User: The target is the head-tail adaptor protein of Clostridium tetani: MFYKHTMSLWNKGKKYLDKIKQVHYKETELVTNFKCDIQPLTQEKALGIYGITQACSHVIYMDLVPFLIVNEQVLKRNGNTYEIVKVVEWEEEEDPDFNYKEVVINEIH

The starting nanobody, numbered sequentially along its chain, is: QLQLVESGGGLVQAGGSMRLSCAASRNAPFGLMGWHRQAPGKQRELVAKILAGATYYADSVKGRFTISRDNTKNTVYLQMNSLKVEDTAVYYCAATDAVDRRYYWGQGTQVTVSS

Folding the sequences together gives this model.
Amino acid sequence: MFYKHTMSLWNKGKKYLDKIKQVHYKETELVTNFKCDIQPLTQEKALGIYGITQACSHVIYMDLVPFLIVNEQVLKRNGNTYEIVKVVEWEEEEDPDFNYKEVVINEIH
Amino acid sequence: QLQLVESGGGLVQAGGSMRLSCAASRNAPFGLMGWHRQAPGKQRELVAKILAGATYYADSVKGRFTISRDNTKNTVYLQMNSLKVEDTAVYYCAATDAVDRRYYWGQGTQVTVSS
């Protein structure tokens, strides 16, 4: 298996406050356990590779998929939640075996 | 601006071994790297690819070929063992440069396996 990890994609949903005024979201699962490879990403590499100055913690590598990954969603794995910072797709018409996606993410727990 | 240059091809007897190298013209943070091959009269096919340490092999080469990369030298390798006449092809290196977001393809190196 090329991609050795799994993650789940969730719609973040509407914000609401609980009884003690803590912020929550009505999250719904969109995709369960898609295959990917999650790797640590340093701030130096985030800047140099992706041009990112905001906080980020990881990058994931995955196949191109029929579902969208956009900033309004979150990713989850092993009890951790990740915000989506940047999505980069590689799509080569003459070499579909080399197509893949990179998603820069930030752990928010 | 980035060039990939394959080397290490040539003539080898069946059952032999050969190591292909693919060097980049500058240091770049590569994402996906890999090897394709094209035999005469056949379509180009993926042989092996490597991404963040994960490896993939075509079924026809699994157990005989090993892809590896040296992140400090901008180089990807293909170690080919137990070579067969059917492995005769032009072998092409390919890589994605994560900074300039371009797909690069080498010129190819001929591997000929004689019986």
């Amino acid at each position: 298996m090329f991609y050795k990890h799994t993650m789940s994609l969730w719609n973040k949903g509407k914000k609401y406050l609980d009884k003690i005024k803590q912020v929550h979201y009505k999250e719904t699962e969109l995709v369960t356990n898609f295959k990917c490879d999650i790797q640590p990403l340093t701030q130096e590499k985030a800047l140099g590779i992706y041009g990112i100055t905001q906080a980020c913690s990881h990058v994931i590598y995955m196949d191109l998929v029929p579902f969208l990954i956009v900033n309004e969603q979150v990713l989850k794995r092993n009890g951790n939640t990740y915000e989506i910072v940047k999505v980069v797709e590689w799509e080569e018409e003459e070499d579909p075996d080399f197509n893949y996606k990179e998603v820069v993410i930030n752990e928010i727990h | 601006q980035l060039q990939l240059v394959e080397s290490g091809g040539g003539l080898v007897q069946a059952g032999g071994s050969m190591r292909l190298s693919c060097a980049a013209s500058r240091n770049a943070p590569f994402g996906l790297m890999g090897w394709h091959r094209q035999a005469p009269g056949k379509q180009r096919e993926l042989v092996a690819k490597i991404l963040a340490g994960a490896t993939y092999y075509a079924d026809s080469v699994k157990g005989r070929f090993t892809i590896s990369r040296d992140n400090t030298k901008n180089t990807v390798y293909l170690q080919m063992n137990s070579l067969k006449v059917e492995d005769t092809a032009v072998y092409y290196c390919a890589a994605t440069d994560a900074v300039d977001r371009r797909y690069y393809w080498g010129q190819g190196t001929q591997v000929t396996v004689s019986s």

Every structure and binding outcome here is computed, not measured. What does the binder swap Y103R do?

Expert: It is predicted to be advantageous. In CDR3, tyrosine lies against target E92, D95 and F98 and hydrogen-bonds to D95. Arginine forms salt bridges with both acids and hydrogen-bonds to N99 and the backbone of D95 and F98, which probably suits this acidic loop. This variant becomes the template, the best design so far, on which the next swap is made.

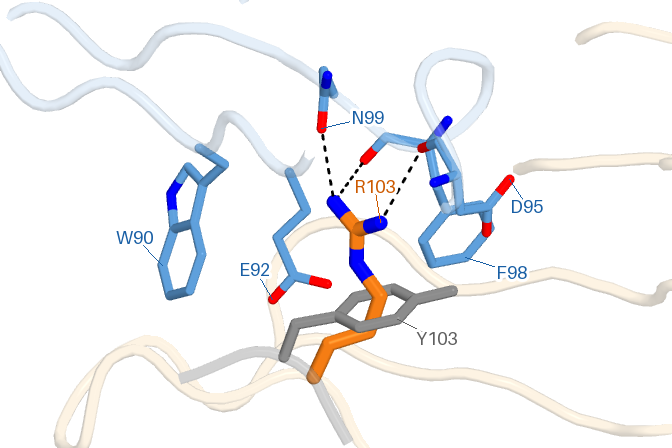
Y103R is shown with the old side chain gray, the new one orange, and target W90, E92, D95, F98 and N99 blue. Each close-up shows one of several predicted models, with close polar atoms joined by dashes; the description keeps to bonds found in a majority of the models.

User: What about R102Q next door?

Expert: The prediction is that it is tolerated, leaving the template unchanged. Either side chain only grazes target W90, so little seems to be at stake.

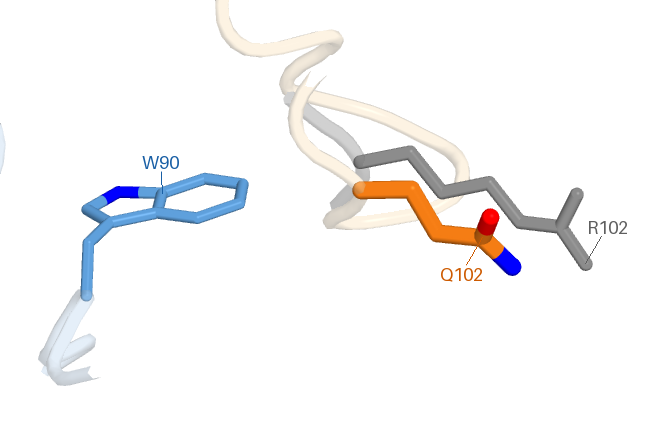
R102Q is shown beside target W90.

User: And R101F?

Expert: This swap is predicted to be damaging and is dropped. The CDR3 arginine rests on target V88 and W90 and pairs with E102. Phenylalanine keeps only V88, suggesting that this surface rewards charge as well as packing.

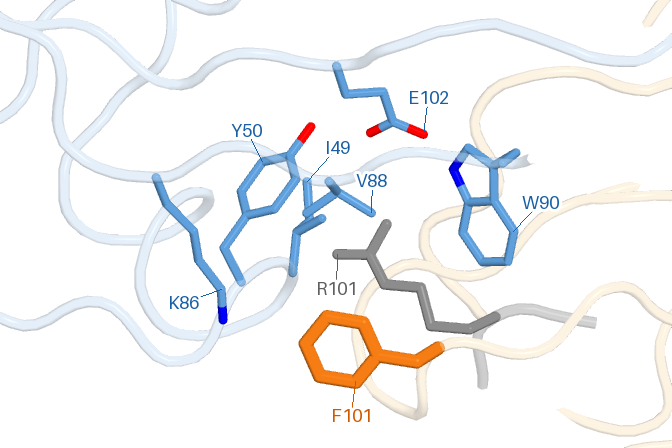
R101F is shown with target residues including V88, W90 and E102.

User: How does Y56M fare in CDR2?

Expert: It comes out as tolerated, and the template keeps tyrosine. Both residues touch target M1, a contact that apparently needs no aromatic ring.

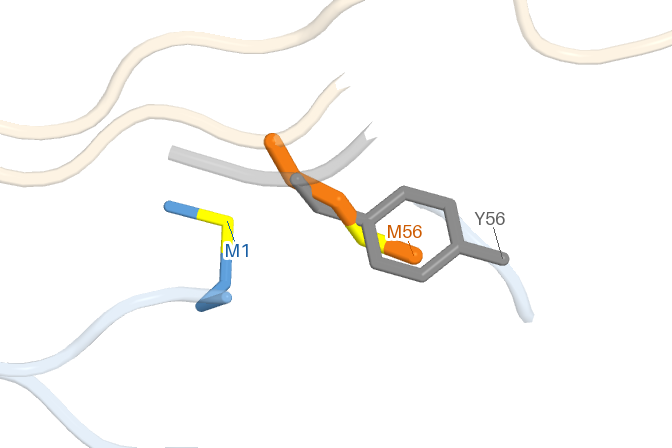
Y56M is shown beside target M1.

User: What happens with A54W?

Expert: A damaging effect is predicted, so alanine stays. In CDR2, it touches target Y3, while tryptophan also reaches F2, K4 and D37, hydrogen-bonding to the last. However, the backbone hydrogen bonds from binder G53 to target D37 and binder T55 to target F2 disappear. The large ring may displace the loop.

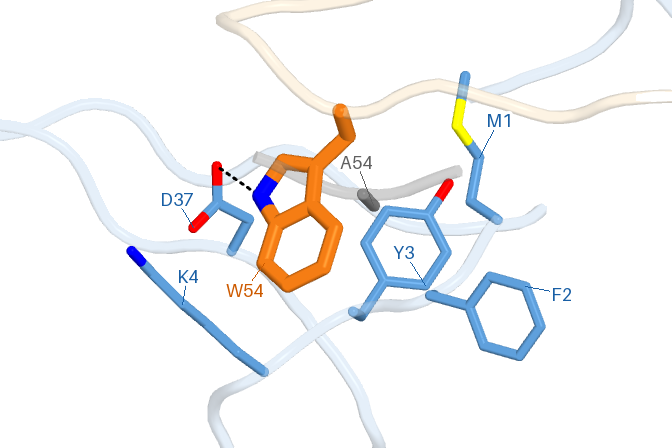
A54W is shown with target M1, F2, Y3, K4 and D37.

User: And G53V, in the same loop?

Expert: It is predicted to be severely damaging and is discarded. Glycine's backbone hydrogen-bonds to target D37, whereas valine finds no lasting contact, and the bond between binder T55 and target F2 also goes. A wholly nonpolar side chain may fit poorly beside the aspartate.

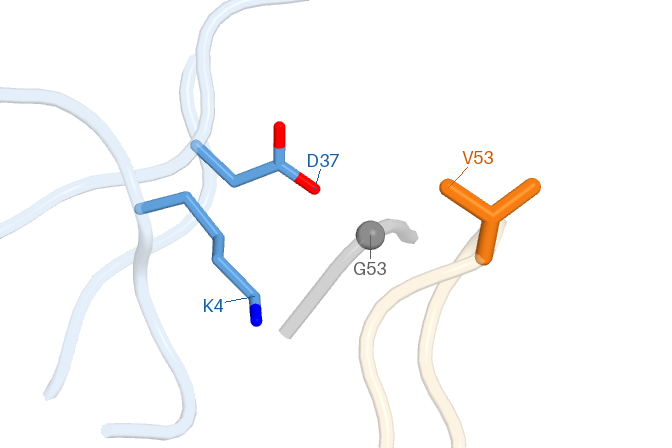
G53V is shown near target K4 and D37.

User: What does the round with P29D give?

Expert: The swap is predicted to be advantageous and joins the template. Proline in CDR1 leans on I49 in a target helix. Aspartate preserves that contact and adds a salt bridge to target K45, the likely source of the gain.

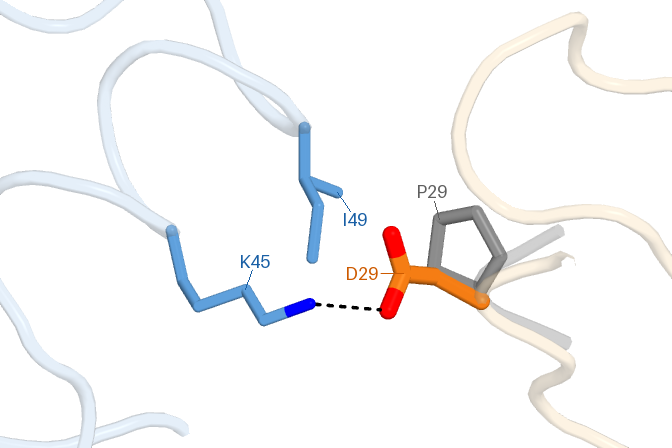
P29D is shown with target K45 and I49.

User: How about L51Q?

Expert: The prediction is strongly damaging, so leucine remains. This CDR2 residue sits against target Y61 and Y100. Glutamine still touches both, adds F2 and hydrogen-bonds to Y3, but binder G53 loses its bond to target D37. Placing a polar amide among these aromatic rings may cost more than the new contacts return.

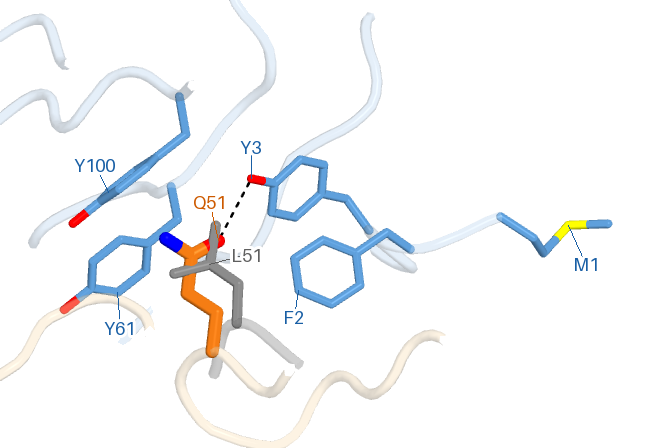
L51Q is shown among target M1, F2, Y3, Y61 and Y100.

User: What does A52G do?

Expert: It is predicted to be advantageous and is carried forward. Alanine in CDR2 contacts target Q39 and Y61, while glycine only brushes them and D37. Binder A54 now reaches target D37. The loop may settle more comfortably without the methyl group, though the contacts alone do not explain the gain.

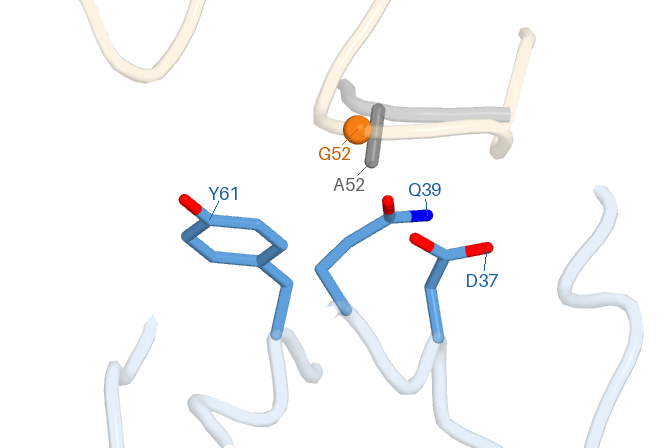
A52G is shown near target D37, Q39 and Y61.

User: And T55Q?

Expert: This one is tolerated in the predictions, with no change of template. Either residue at this CDR2 position hydrogen-bonds to target F2 backbone to backbone, which may be why the side chain matters little.

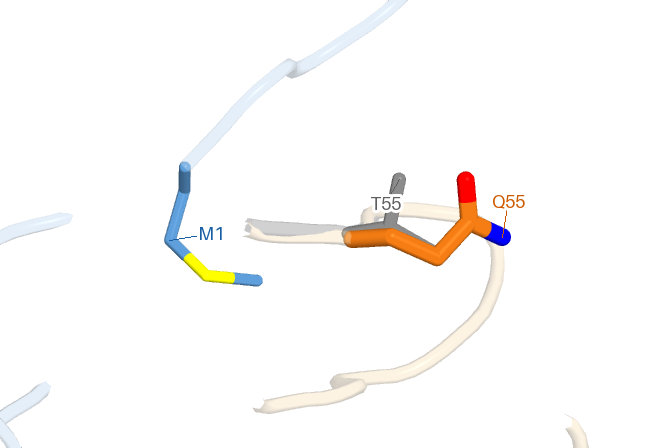
T55Q is shown near target M1.

User: What about R101P in CDR3?

Expert: Proline is predicted to be damaging and is not kept. It retains target W90 but gives up V88 and the E102 salt bridge, while binder R103 loses its bridge to target E92. Phenylalanine also lacks the E102 pairing, which points to that interaction as valuable.

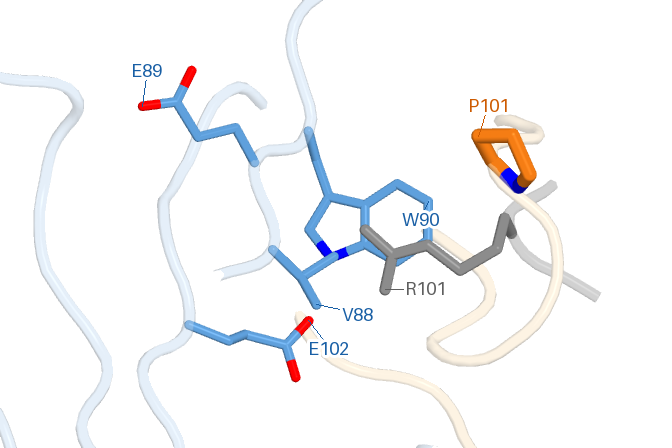
R101P is shown with target V88, E89, W90 and E102.

User: How does G52D compare with the template?

Expert: It is predicted to be highly damaging, so glycine stays. Where glycine hardly meets the surface, aspartate presses against target Q39 and brings a negative charge close to D37. Binder G53 also loses its bond to that residue. Repulsion and crowding are both plausible causes.

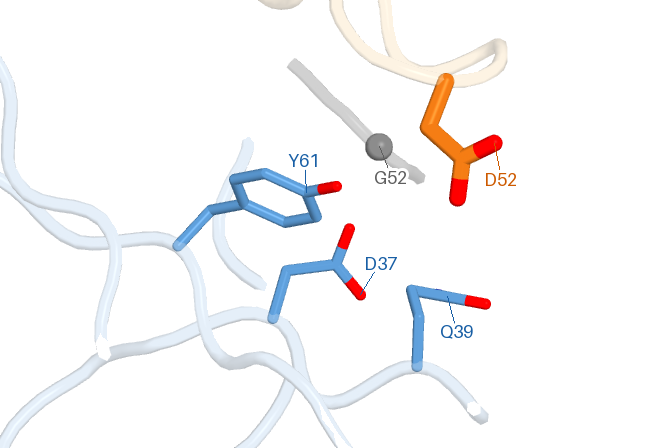
G52D is shown with target D37, Q39 and Y61.

User: What comes of A54I?

Expert: The predicted effect is damaging, and the swap is set aside. Alanine touches target Y3 and D37, and isoleucine extends to M1, F2 and K4 too. As with tryptophan, binder G53 and T55 lose their backbone hydrogen bonds, so bulk here seems to disturb the loop's seating.

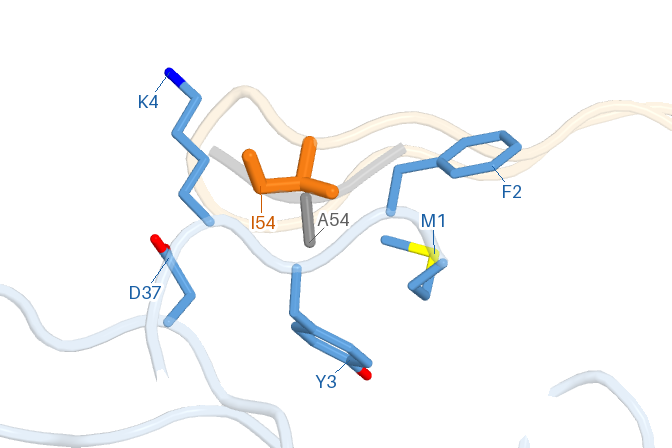
A54I is shown with target M1, F2, Y3, K4 and D37.

User: And R103H?

Expert: Histidine is predicted to be tolerated, and the template retains arginine. The salt bridges go, but histidine still touches target E92, D95 and F98 and hydrogen-bonds to D95. Binder H36 and W105 gain contacts with D95, perhaps compensating. The bridges thus look dispensable in this template. Histidine's contacts resemble those of the starting tyrosine, so they do not explain why it matches arginine.

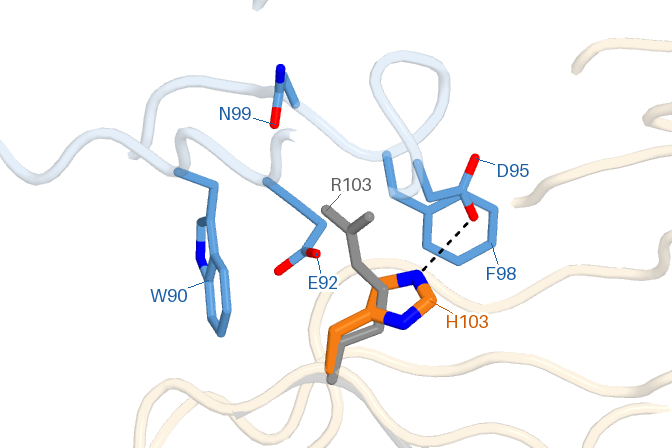
R103H is shown with target W90, E92, D95, F98 and N99.

User: What does the round with A98Q show?

Expert: Glutamine is predicted to be advantageous and enters the template. Alanine in CDR3 just skims target I49. Glutamine lies against I49 and E102 and hydrogen-bonds to Y50, Y61 and E102, while binder L32 regains a backbone bond to target Y100. An amide can both donate and accept hydrogen bonds, which probably suits this cluster of polar groups.

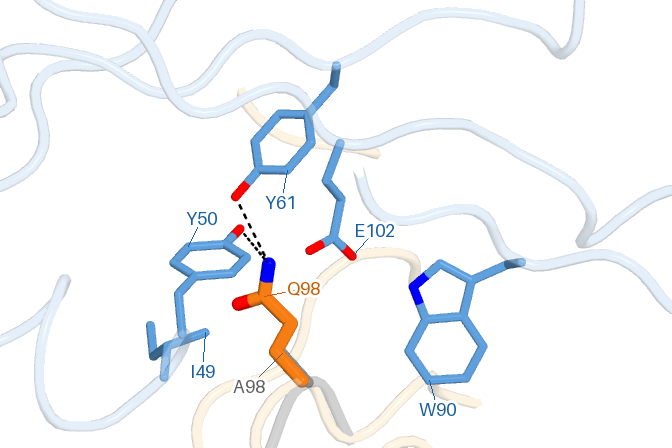
A98Q is shown with target I49, Y50, Y61, W90 and E102.

User: How about G53T?

Expert: It is predicted to be tolerated, and glycine stays in the template. Threonine keeps the backbone bond to target D37, adds a side-chain hydrogen bond to it and touches K4. Since valine has nearly the same shape, the hydroxyl probably separates their outcomes.

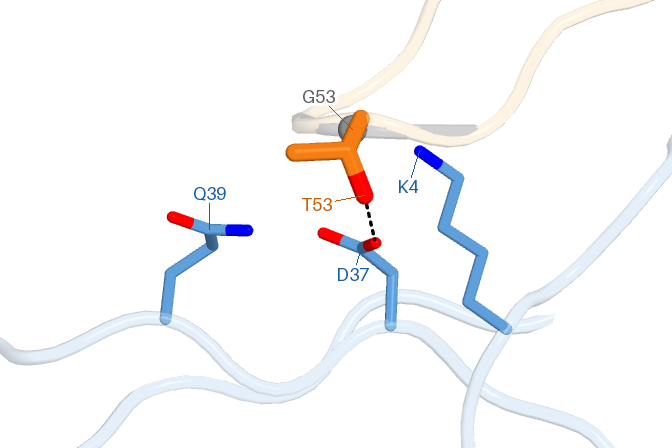
G53T is shown near target K4, D37 and Q39.

User: Which design is best overall?

Expert: The template carrying P29D, A52G, A98Q and Y103R ranks far above the start, with a confidently predicted interface: QLQLVESGGGLVQAGGSMRLSCAASRNADFGLMGWHRQAPGKQRELVAKILGGATYYADSVKGRFTISRDNTKNTVYLQMNSLKVEDTAVYYCAATDQVDRRRYWGQGTQVTVSS

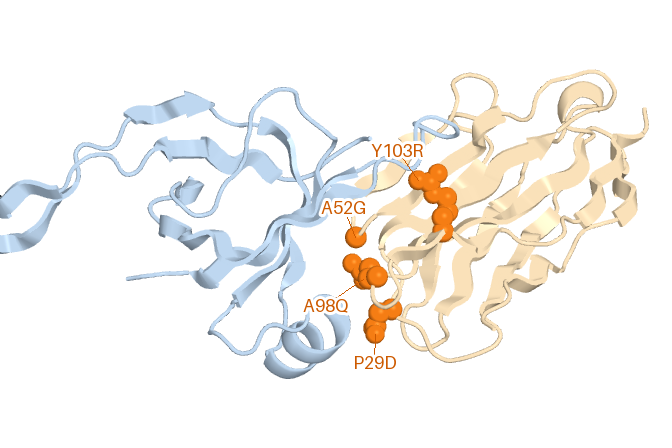
The final complex is shown with the target pale blue, the binder pale orange and the side chains that differ from the start as orange spheres.

User: What does this target want from a binder?

Expert: The predictions favor polar partners matched to its charged residues, around a nonpolar contact with its aromatic ones. In CDR1, that means an acid at 29 facing target K45. In CDR3, it means glutamine at 98 for target Y50, Y61 and E102, arginine at 101 for V88, W90 and E102, and arginine or histidine at 103 for the E92 and D95 loop. Binder L32, A94 and T96 together cover target W90, F98 and Y100, though no swap tests them.

In CDR2, the predictions favor leucine at 51, glycine at 52, glycine or threonine at 53 and alanine at 54, preserving the backbone bonds to target D37 and F2. Binder positions 55, 56 and 102 accept the swaps tried. The changes to avoid are glutamine at 51, an acid at 52, valine at 53, bulk at 54 and nonpolar replacements at 101. Extra contacts are not predicted to help when they come at the expense of CDR2's backbone bonds.